User: The target is an acyl carrier protein from Paenibacillaceae: MSADSLEQNIRFKLGKVLAVPAEDLSATEELIAWGLDSIKTVELIVELEECFDITFSDEELLFENFATVRLIVDRIRGKLVAPS

The starting antibody Fv, with heavy (HC) and light (LC) chains each numbered sequentially: VH: QVQLVQSGAEVKKPGASVKVSCKASGYTFTIRSLHWVRQAPGQGLEWMGTINLIIGIANYAQKFQGRVSMTRDTSTSTVYMELSSLRYEDTAVYYCARLPRLHSRLLSRSEDDNQDYWGQGTLVTVSS VL: QSVLTQPASVSGSPGQSITISCTGTSSDDGILDSISWYQQHPGKAPKLMIYEVSKRSSGVSSRFSGSKSGNTASLTISGLQAEDEADYYCFSRAQFRYAVFGGGTKLTVL

Predicted starting complex, target first:
Amino acid sequence: MSADSLEQNIRFKLGKVLAVPAEDLSATEELIAWGLDSIKTVELIVELEECFDITFSDEELLFENFATVRLIVDRIRGKLVAPS
Amino acid sequence: QVQLVQSGAEVKKPGASVKVSCKASGYTFTIRSLHWVRQAPGQGLEWMGTINLIIGIANYAQKFQGRVSMTRDTSTSTVYMELSSLRYEDTAVYYCARLPRLHSRLLSRSEDDNQDYWGQGTLVTVSS
Amino acid sequence: QSVLTQPASVSGSPGQSITISCTGTSSDDGILDSISWYQQHPGKAPKLMIYEVSKRSSGVSSRFSGSKSGNTASLTISGLQAEDEADYYCFSRAQFRYAVFGGGTKLTVL
């Protein structure tokens, strides 16, 4: 399930926010190395909430929760998919 | 402006399946999840599940796991709810609904985001 | 039975105030944080009255108010009118991927 439409949608949003090609982002590399800062993180969160019709709780609004593609994908998957 | 229009009433036998449609109009279909709620005669409201329309992933109430399937067709702005292995107690009115957007500290919500919209309901009767 | 418990019925006279309760189980924290209240007249789809515990939906009379305390959410209707006679449901979206209705309360205006 690693290359699904969810990850592709998230990578697209990240690429737009960071102004980099979505395919160049490593799943595990810190996004700060690609230009993610606090302002861009808020911008990303708003894009994700709007795109996926979800919300993040106060406890989830921590910079470290959005530090890598993998962390973002896993968190959104947990909001959209029932545990198996 | 926002409208949810459901398919017509159905009569089914026990053991059969039923598929109810819900066509959305008046907004961009994929930006909001849709919910299914049923109500048996003289009984309360029962939440069945929701479907996210961007990625087509659904979540179901535990009671319906294994018998319900929710899908969408973005080209026709239509959501489907299919209930299989029908029993007499599945006789109910089935509603689709768009519910208020959940609270967000960051995303500003329009007045429309705080509204609910319901289909007219679809009566499904299970009888032999 | 629902994890949200409501009384089966409540009655009041025109002009009175009444309160309908919605009690969560103690098994899952946060179920009442997103409580909504729906009104349903016979043969009609439900109509949202209150969302996020205490916020009135657009066009809903200020006679309707919502609150919570401890493990109980409450819908209060002041100045009861005949048209308030309906079924009332509490509803929780504790998580965005699942939700639950209370069992419903029939309000009779005598």
């Amino acid at each position: 399930m690693s290359a699904d439409s969810l990850e592709q949608n998230i990578r697209f949003k990240l690429g737009k926010v960071l102004a980099v090609p979505a395919e160049d982002l490593s799943a595990t590399e810190e996004l700060i190395a690609w230009g993610l800062d606090s302002i861009k993180t808020v911008e990303l969160i708003v894009e994700l909430e709007e795109c996926f019709d979800i919300t993040f709780s106060d406890e989830e609004l921590l910079f470290e929760n959005f530090a890598t593609v993998r962390l973002i994908v896993d968190r959104i998957r947990g909001k959209l998919v029932a545990p198996s | 402006q926002v409208q949810l229009v459901q398919s017509g009433a159905e009569v089914k036998k026990p053991g059969a399946s039923v598929k109810v449609s819900c066509k959305a109009s008046g907004y961009t279909f994929t930006i909001r999840s849709l919910h299914w709620v049923r109500q048996a005669p003289g009984q309360g409201l029962e939440w069945m599940g929701t479907i996210n329309l961007i990625i087509g992933i659904a979540n179901y109430a535990q009671k319906f796991q294994g018998r319900v399937s929710m899908t969408r067709d973005t080209s026709t702005s239509t959501v489907y709810m299919e209930l299989s292995s029908l029993r007499y107690e599945d006789t109910a009115v089935y509603y689709c609904a768009r519910l208020p957007r959940l609270h967000s500290r960051l995303l500003s919500r329009s007045e429309d985001d705080n509204q609910d919209y319901w289909g007219q309901g679809t009566l499904v009767t299970v009888s032999s | 039975q629902s994890v949200l418990t409501q009384p089966a019925s409540v009655s009041g006279s025109p002009g009175q105030s009444i309160t309908i309760s919605c009690t969560g189980t103690s098994s899952d924290d946060g179920i009442l944080d997103s409580i909504s209240w729906y009104q349903q007249h016979p043969g009609k789809a439900p109509k949202l009255m209150i969302y996020e515990v205490s916020k009135r939906s657009s066009g809903v009379s200020s006679r309707f108010s919502g609150s919570k305390s401890g493990n109980t959410a409450s819908l209060t209707i002041s100045g009861l009118q005949a048209e308030d006679e309906a079924d009332y449901y509490c509803f929780s979206r504790a998580q965005f991927r699942y939700a639950v209705f209370g069992g419903g309360t029939k309000l009779t205006v005598l």

Advisor: Every structure and change in binding described here is predicted, not measured.

User: How do HC arginine 32 to histidine and HC asparagine 59 to valine affect the bound state? Arg32 forms a salt bridge with target Asp53, and Asn59 hydrogen-bonds to the target backbone at Leu80 and Ala82.

Advisor: It is predicted to be strongly destabilised, with no reliable pose. Histidine is mostly uncharged and valine's side chain cannot hydrogen-bond, so either could be responsible.

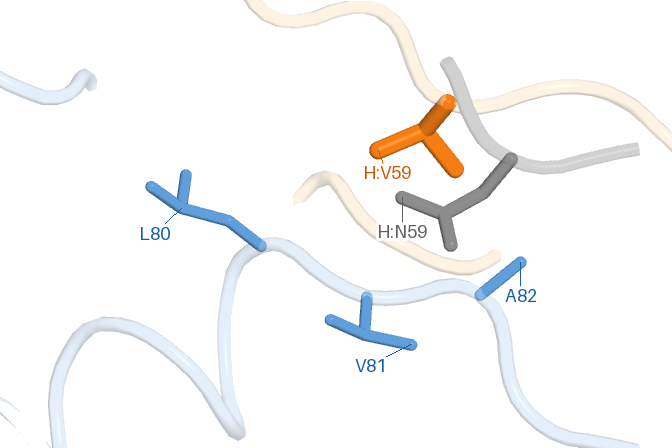
HC asparagine 59 to valine near target Leu80 and Ala82, with the old side chain gray, the new orange and the target blue. Here and below, any dashes link polar atoms that lie close in one sampled model; the text follows the consensus of the predictions, so the two can differ.

User: What happens to affinity with HC isoleucine 55 to leucine, serine 104 to asparagine and leucine 107 to tryptophan? Ile55 touches target Leu6 and Leu80, Ser104 hydrogen-bonds to Glu49, and Leu107 meets Glu50.

Advisor: Predicted affinity falls. The docking is too uncertain to show why.

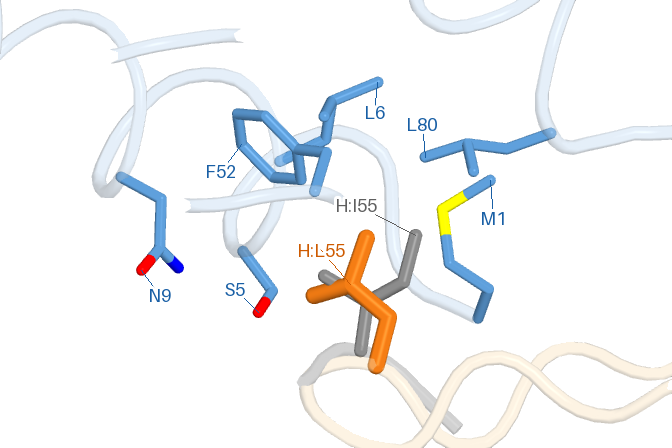
HC isoleucine 55 to leucine near target Leu6 and Leu80.

User: Should I worry about HC arginine 32 to tyrosine, HC glutamine 115 to lysine and LC phenylalanine 96 to tyrosine? Arg32 pairs with target Asp53, Gln115 has no lasting contact, and Phe96 rests on target Lys79.

Advisor: Yes, binding is predicted to worsen greatly, without a dependable pose. Removing Arg32 is again a suspect.

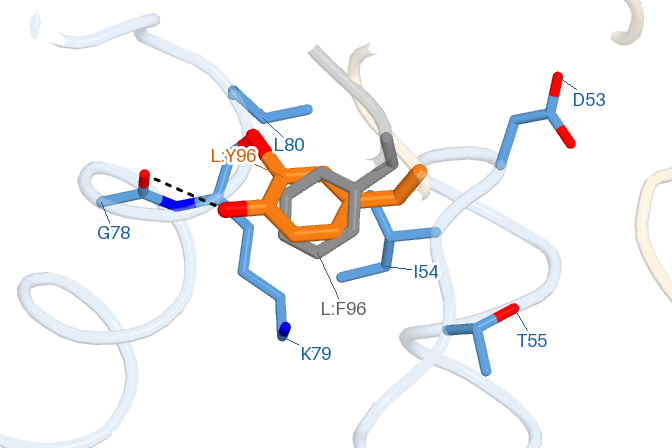
LC phenylalanine 96 to tyrosine near target Lys79.

User: Would HC isoleucine 55 to valine with LC glycine 30 to glutamate bind weaker or stronger? Ile55 lies against target Leu6 and Leu80, while Gly30 has no steady partner.

Advisor: Stronger, the prediction suggests, so this mutant becomes the template. Val55 touches target Leu6 and Phe52, and its smaller branched side chain may suit that hydrophobic patch. Glu30 makes no steady contact, though it could contribute.

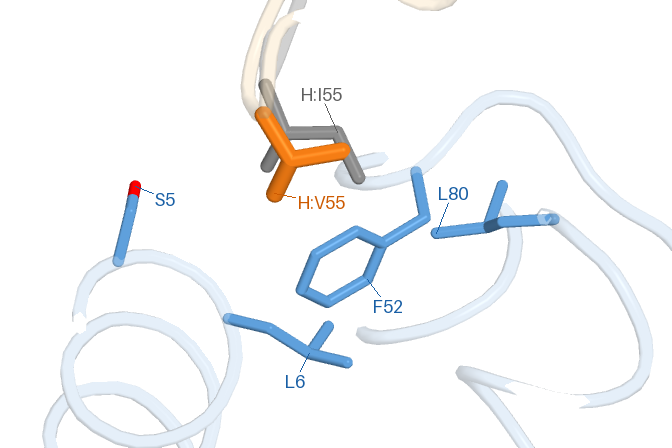
HC isoleucine 55 to valine near target Leu6 and Phe52.

User: Would HC isoleucine 31 to leucine, leucine 106 to methionine and arginine 109 to asparagine loosen the grip? Ile31 grazes target Glu50, Cys51 and Asp53, Leu106 touches Ile45 and Leu61, and Arg109 holds nothing steadily.

Advisor: Yes, the modelled grip loosens greatly. Leu31 only brushes the target and Asn109 stays free. Met106 moves to target Glu50, and HC Ser104 loses its bond to target Glu49. Leaving the hydrophobic patch plausibly costs binding.

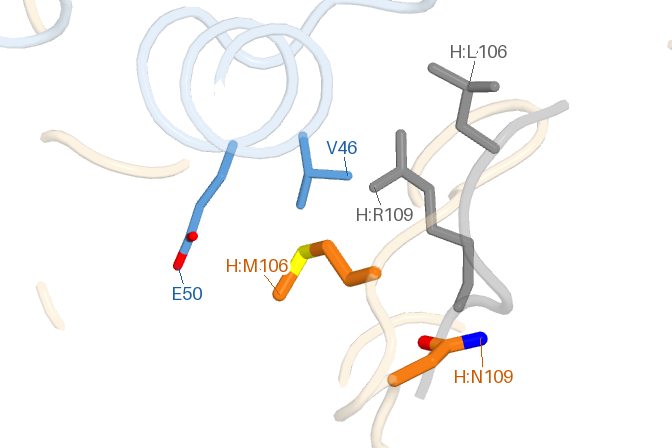
HC leucine 106 to methionine and arginine 109 to asparagine, overlaid near target Val46 and Glu50.

User: Is a mutant with HC asparagine 52 to valine, HC leucine 107 to arginine and LC phenylalanine 96 to tyrosine worse than the template? On the target, Asn52 bonds to Phe52's backbone and touches Leu80, Leu107 meets Glu50, and Phe96 contacts Thr55 and Lys79.

Advisor: No, it's predicted to be better, and all three carry forward. Val52 retains target Leu80, while Tyr96 shifts to target Ala82 and Pro83. Arg107 touches target Val46 and Glu50 and forms a salt bridge with Glu49. Positive charge probably suits this acidic helix, but no substitution is isolated.

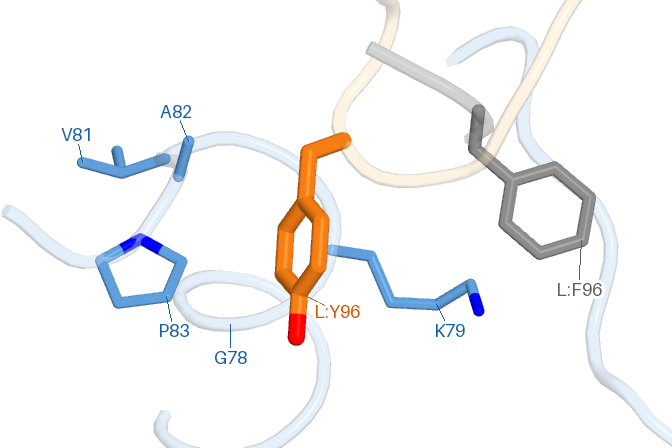
LC phenylalanine 96 to tyrosine, overlaid near target Ala82 and Pro83.

User: How do HC arginine 101 to methionine, HC aspartate 112 to glutamate and LC arginine 97 to glutamine affect the complex? Both arginines form salt bridges with target Asp53. Arg101 also touches Glu50 and bonds to its backbone, Arg97 bonds to Asp53's backbone, and Asp112 has no stable contact.

Advisor: The complex is predicted to be stabilised, making this the template. Met101 lies against target Glu50, Gln97 keeps the backbone bond and adds target Leu80, and Glu112 stays free. HC Ile31 settles onto target Glu50 and Cys51, and HC Arg32 gains a backbone bond to Glu50. This closer fit may outweigh the lost salt bridges.

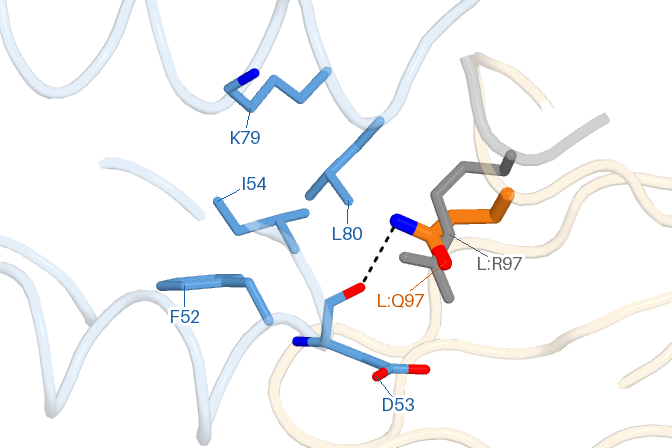
LC arginine 97 to glutamine near target Asp53 and Leu80.

User: What happens to affinity with HC isoleucine 31 to tryptophan, serine 33 to asparagine and valine 55 to tyrosine? Ile31 touches target Glu50 and Cys51, Ser33 hydrogen-bonds to Asp53, and Val55 meets Leu6 and Phe52.

Advisor: Computed affinity falls sharply, and no credible pose emerges. All three side chains grow, so crowding is plausible.

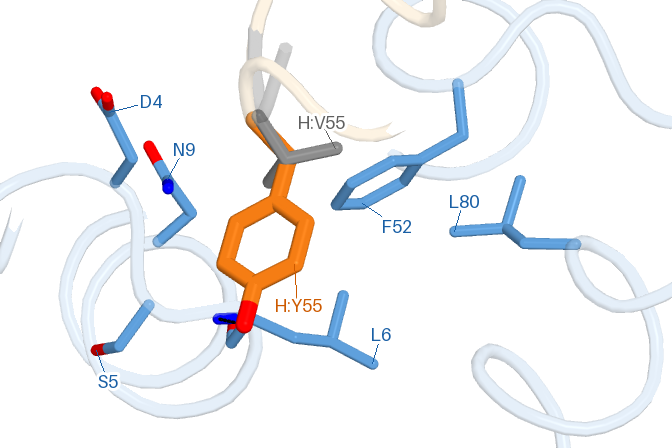
HC valine 55 to tyrosine near target Leu6 and Phe52.

User: Might HC arginine 32 to tyrosine, HC serine 33 to asparagine and LC tyrosine 98 to arginine hurt binding? Arg32 shares a backbone bond with target Glu50, Ser33 bonds to Asp53, and Tyr98 skims Ala82.

Advisor: Yes, binding is predicted to worsen. Tyr32 disengages, Asn33 merely grazes target Phe52 and Asp53, and Arg98 still skims Ala82. New backbone bonds elsewhere apparently cannot compensate.

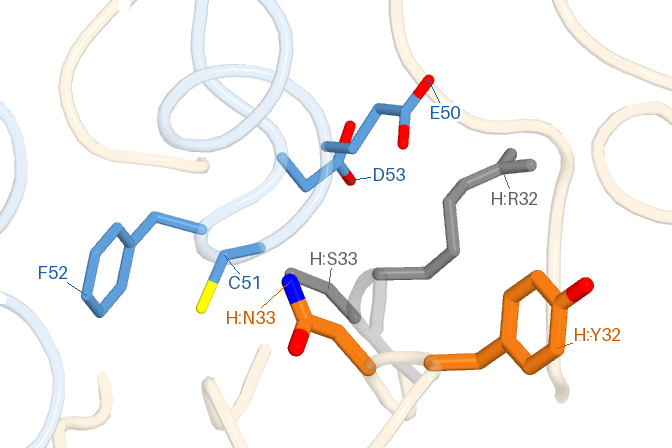
HC serine 33 to asparagine and arginine 32 to tyrosine near target Glu50 and Asp53.

User: Would HC arginine 32 to tyrosine with LC serine 34 to histidine bind weaker or stronger? Arg32 has its backbone bond to target Glu50, and Ser34 has no regular partner.

Advisor: Much weaker, by prediction. Neither new residue engages, HC Ile31 again loses target Glu50 and Cys51, and HC Arg109 loses a salt bridge to target Glu49. Tyr32 may unsettle its loop, although His34 could matter too.

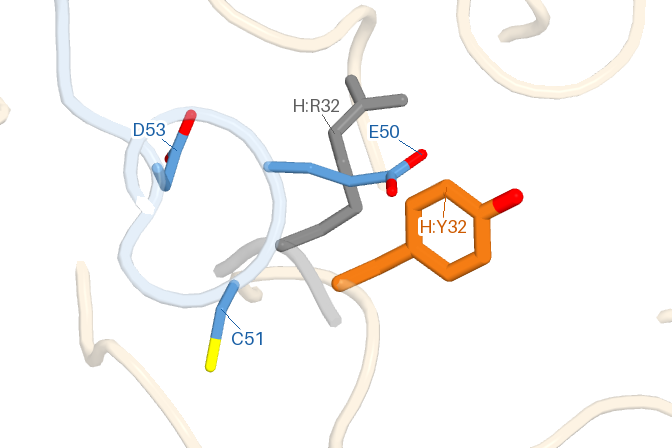
HC arginine 32 to tyrosine near target Glu50, Cys51 and Asp53.

User: Would HC serine 33 to glutamate, HC isoleucine 54 to valine and LC tyrosine 96 to leucine loosen the grip? On the target, Ser33 bonds to Asp53, Ile54 touches Asn9, Cys51 and Phe52, and Tyr96 covers Val81 through Pro83.

Advisor: Yes, the predicted grip loosens greatly, leaving the pose unresolved. Glutamate could repel target Asp53, while the other substitutions shrink contact surfaces.

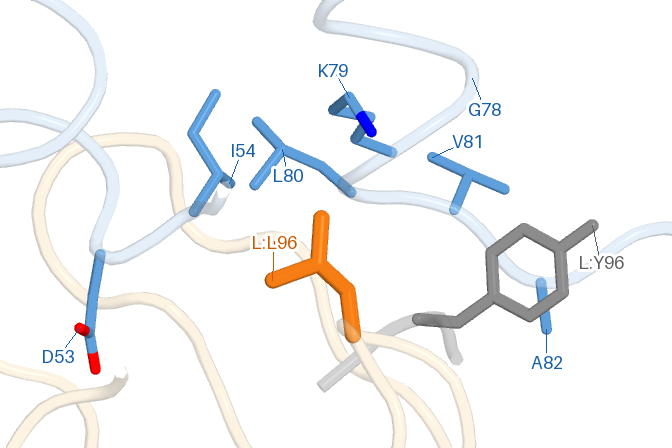
LC tyrosine 96 to leucine near target Val81 and Ala82.

User: Is a mutant with HC serine 33 to glycine, LC tyrosine 96 to serine and LC tyrosine 98 to phenylalanine worse? Ser33 bonds to target Asp53, Tyr96 covers Val81 through Pro83, and Tyr98 brushes Ala82.

Advisor: Yes, far worse in the model. Gly33 and Phe98 have no steady contacts, and Ser96 bonds to target Asp53's backbone instead. Losing both the Ser33 hydroxyl and the Tyr96 ring probably hurts.

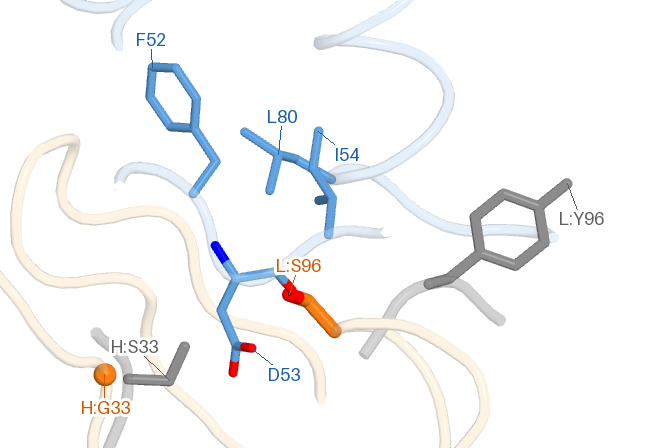
LC tyrosine 96 to serine and HC serine 33 to glycine, overlaid near target Asp53.

User: How do HC serine 33 to proline, valine 55 to histidine and arginine 109 to asparagine affect the bound state? Ser33 bonds to target Asp53, Val55 touches Leu6 and Phe52, and Arg109 pairs with Glu49.

Advisor: It is predicted to be greatly destabilised, with no trustworthy pose. Removing a hydrogen-bond donor, an aliphatic contact and a charge could each contribute.

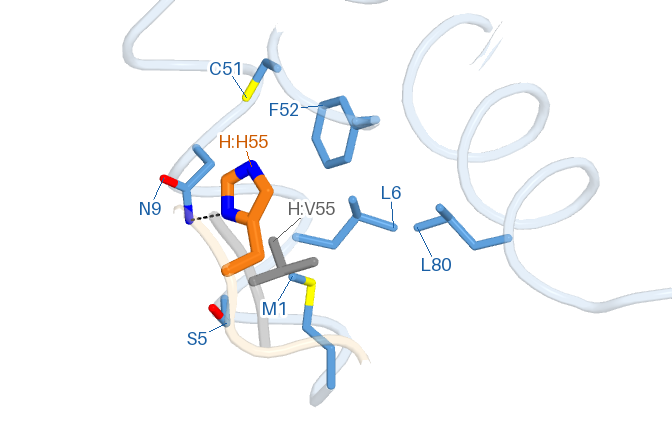
HC valine 55 to histidine near target Leu6 and Phe52.

User: What happens to affinity with HC isoleucine 31 to threonine, HC arginine 109 to leucine and LC tyrosine 98 to serine? Ile31 touches target Glu50 and Cys51, Arg109 pairs with Glu49, and Tyr98 grazes Ala82.

Advisor: Predicted affinity falls. Thr31 only skims target Glu50, Leu109 and Ser98 hold nothing, and HC Arg32's backbone bond disappears. A looser hold on the acidic helix may explain it.

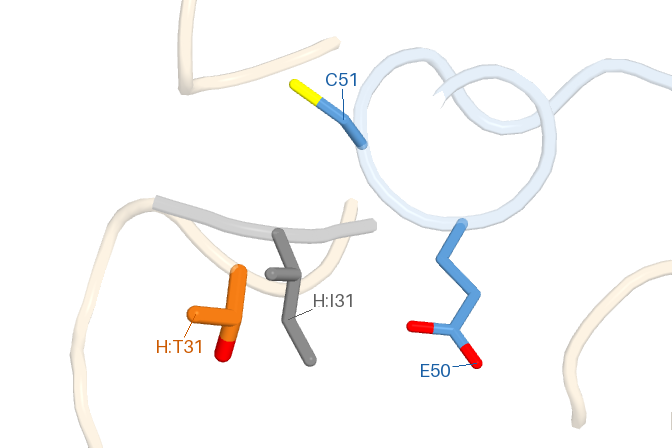
HC isoleucine 31 to threonine near target Glu50 and Cys51.

User: Should I worry about HC methionine 101 to lysine and leucine 106 to phenylalanine? Met101 touches target Glu50, and Leu106 meets Ile45, Val46 and Leu61.

Advisor: Yes, binding is expected to worsen. Phe106 trades target Val46 for Val42. Lys101 forms a salt bridge with target Glu50, and HC Arg32 regains one with target Asp53. However, HC Ile31's contacts and Arg32's backbone bond vanish, which may cost more.

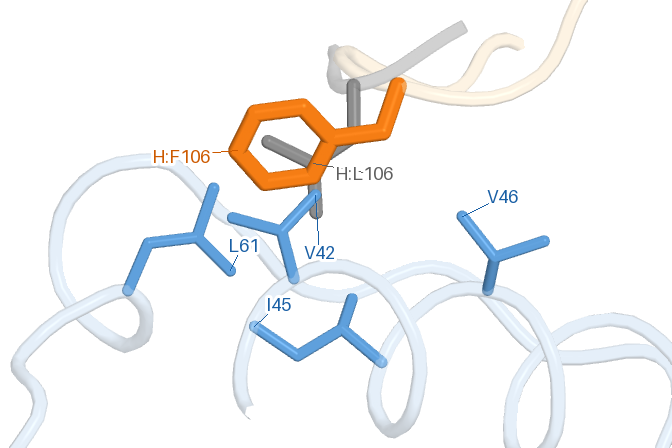
HC leucine 106 to phenylalanine near target Val42, Ile45 and Leu61.

User: Would HC methionine 101 to lysine with LC tyrosine 98 to arginine bind weaker or stronger? Met101 rests on target Glu50, and Tyr98 brushes Ala82.

Advisor: Weaker, the model suggests. Arg98 still brushes target Ala82, Lys101 pairs with target Glu50, and HC Ile31 and Arg32 shift as before. The repetition points to lysine, though it never appears alone.

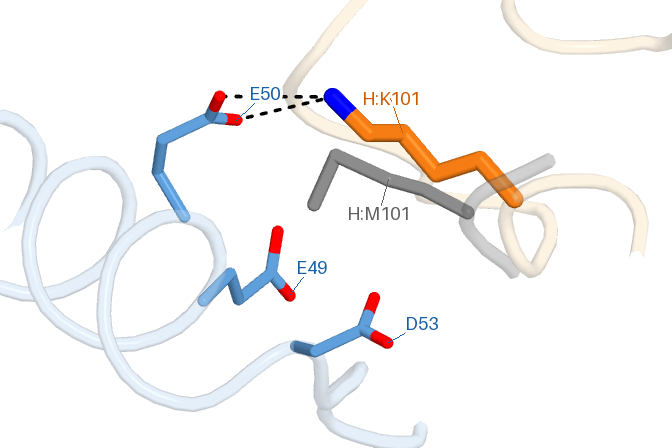
HC methionine 101 to lysine near target Glu50.

User: Which design is best overall?

Advisor: The template carrying HC Val52, Val55, Met101, Arg107 and Glu112 with LC Glu30, Tyr96 and Gln97. It has a confidently modelled interface and is predicted to bind far better than the start: VH: QVQLVQSGAEVKKPGASVKVSCKASGYTFTIRSLHWVRQAPGQGLEWMGTIVLIVGIANYAQKFQGRVSMTRDTSTSTVYMELSSLRYEDTAVYYCARLPMLHSRLRSRSEEDNQDYWGQGTLVTVSS VL: QSVLTQPASVSGSPGQSITISCTGTSSDDEILDSISWYQQHPGKAPKLMIYEVSKRSSGVSSRFSGSKSGNTASLTISGLQAEDEADYYCFSRAQYQYAVFGGGTKLTVL

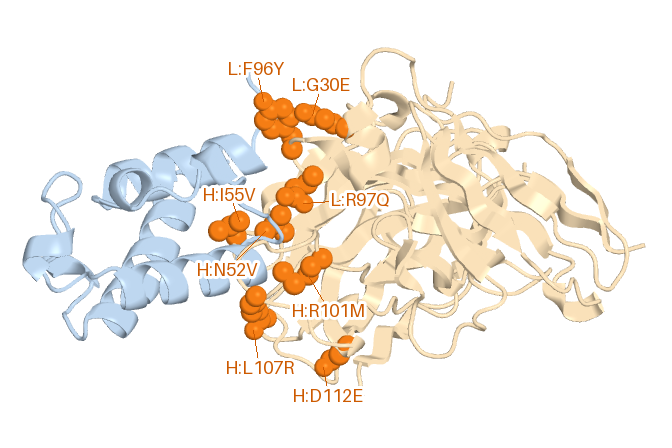
The final complex, with the target pale blue, the binder pale orange and substituted side chains as orange spheres.

User: What does this target want from a binder?

Advisor: The predictions favor aliphatic side chains on its hydrophobic patches: HC Val52, Ile54 and Val55 around target Phe52, and HC Leu106 against target Ile45, Val46 and Leu61. At the target's tail, they favor aromatic LC Tyr96 over Val81 through Pro83, with HC Asn59 bonding to target Leu80's backbone.

Acidic sites appear to need well-placed partners. HC Ser33 and LC Arg93 engage target Asp53, HC Ser104 and Arg109 engage target Glu49, and HC Arg105 pairs with target Asp58. Around target Glu50, the predictions favor nonpolar HC Ile31 and Met101 alongside HC Arg32's backbone bond.

They disfavor replacing HC Arg32 or Ser33, rings at HC 55 and lysine at HC 101, though these lessons come from combined substitutions. An extra salt bridge seems a poor trade when it displaces a close fit.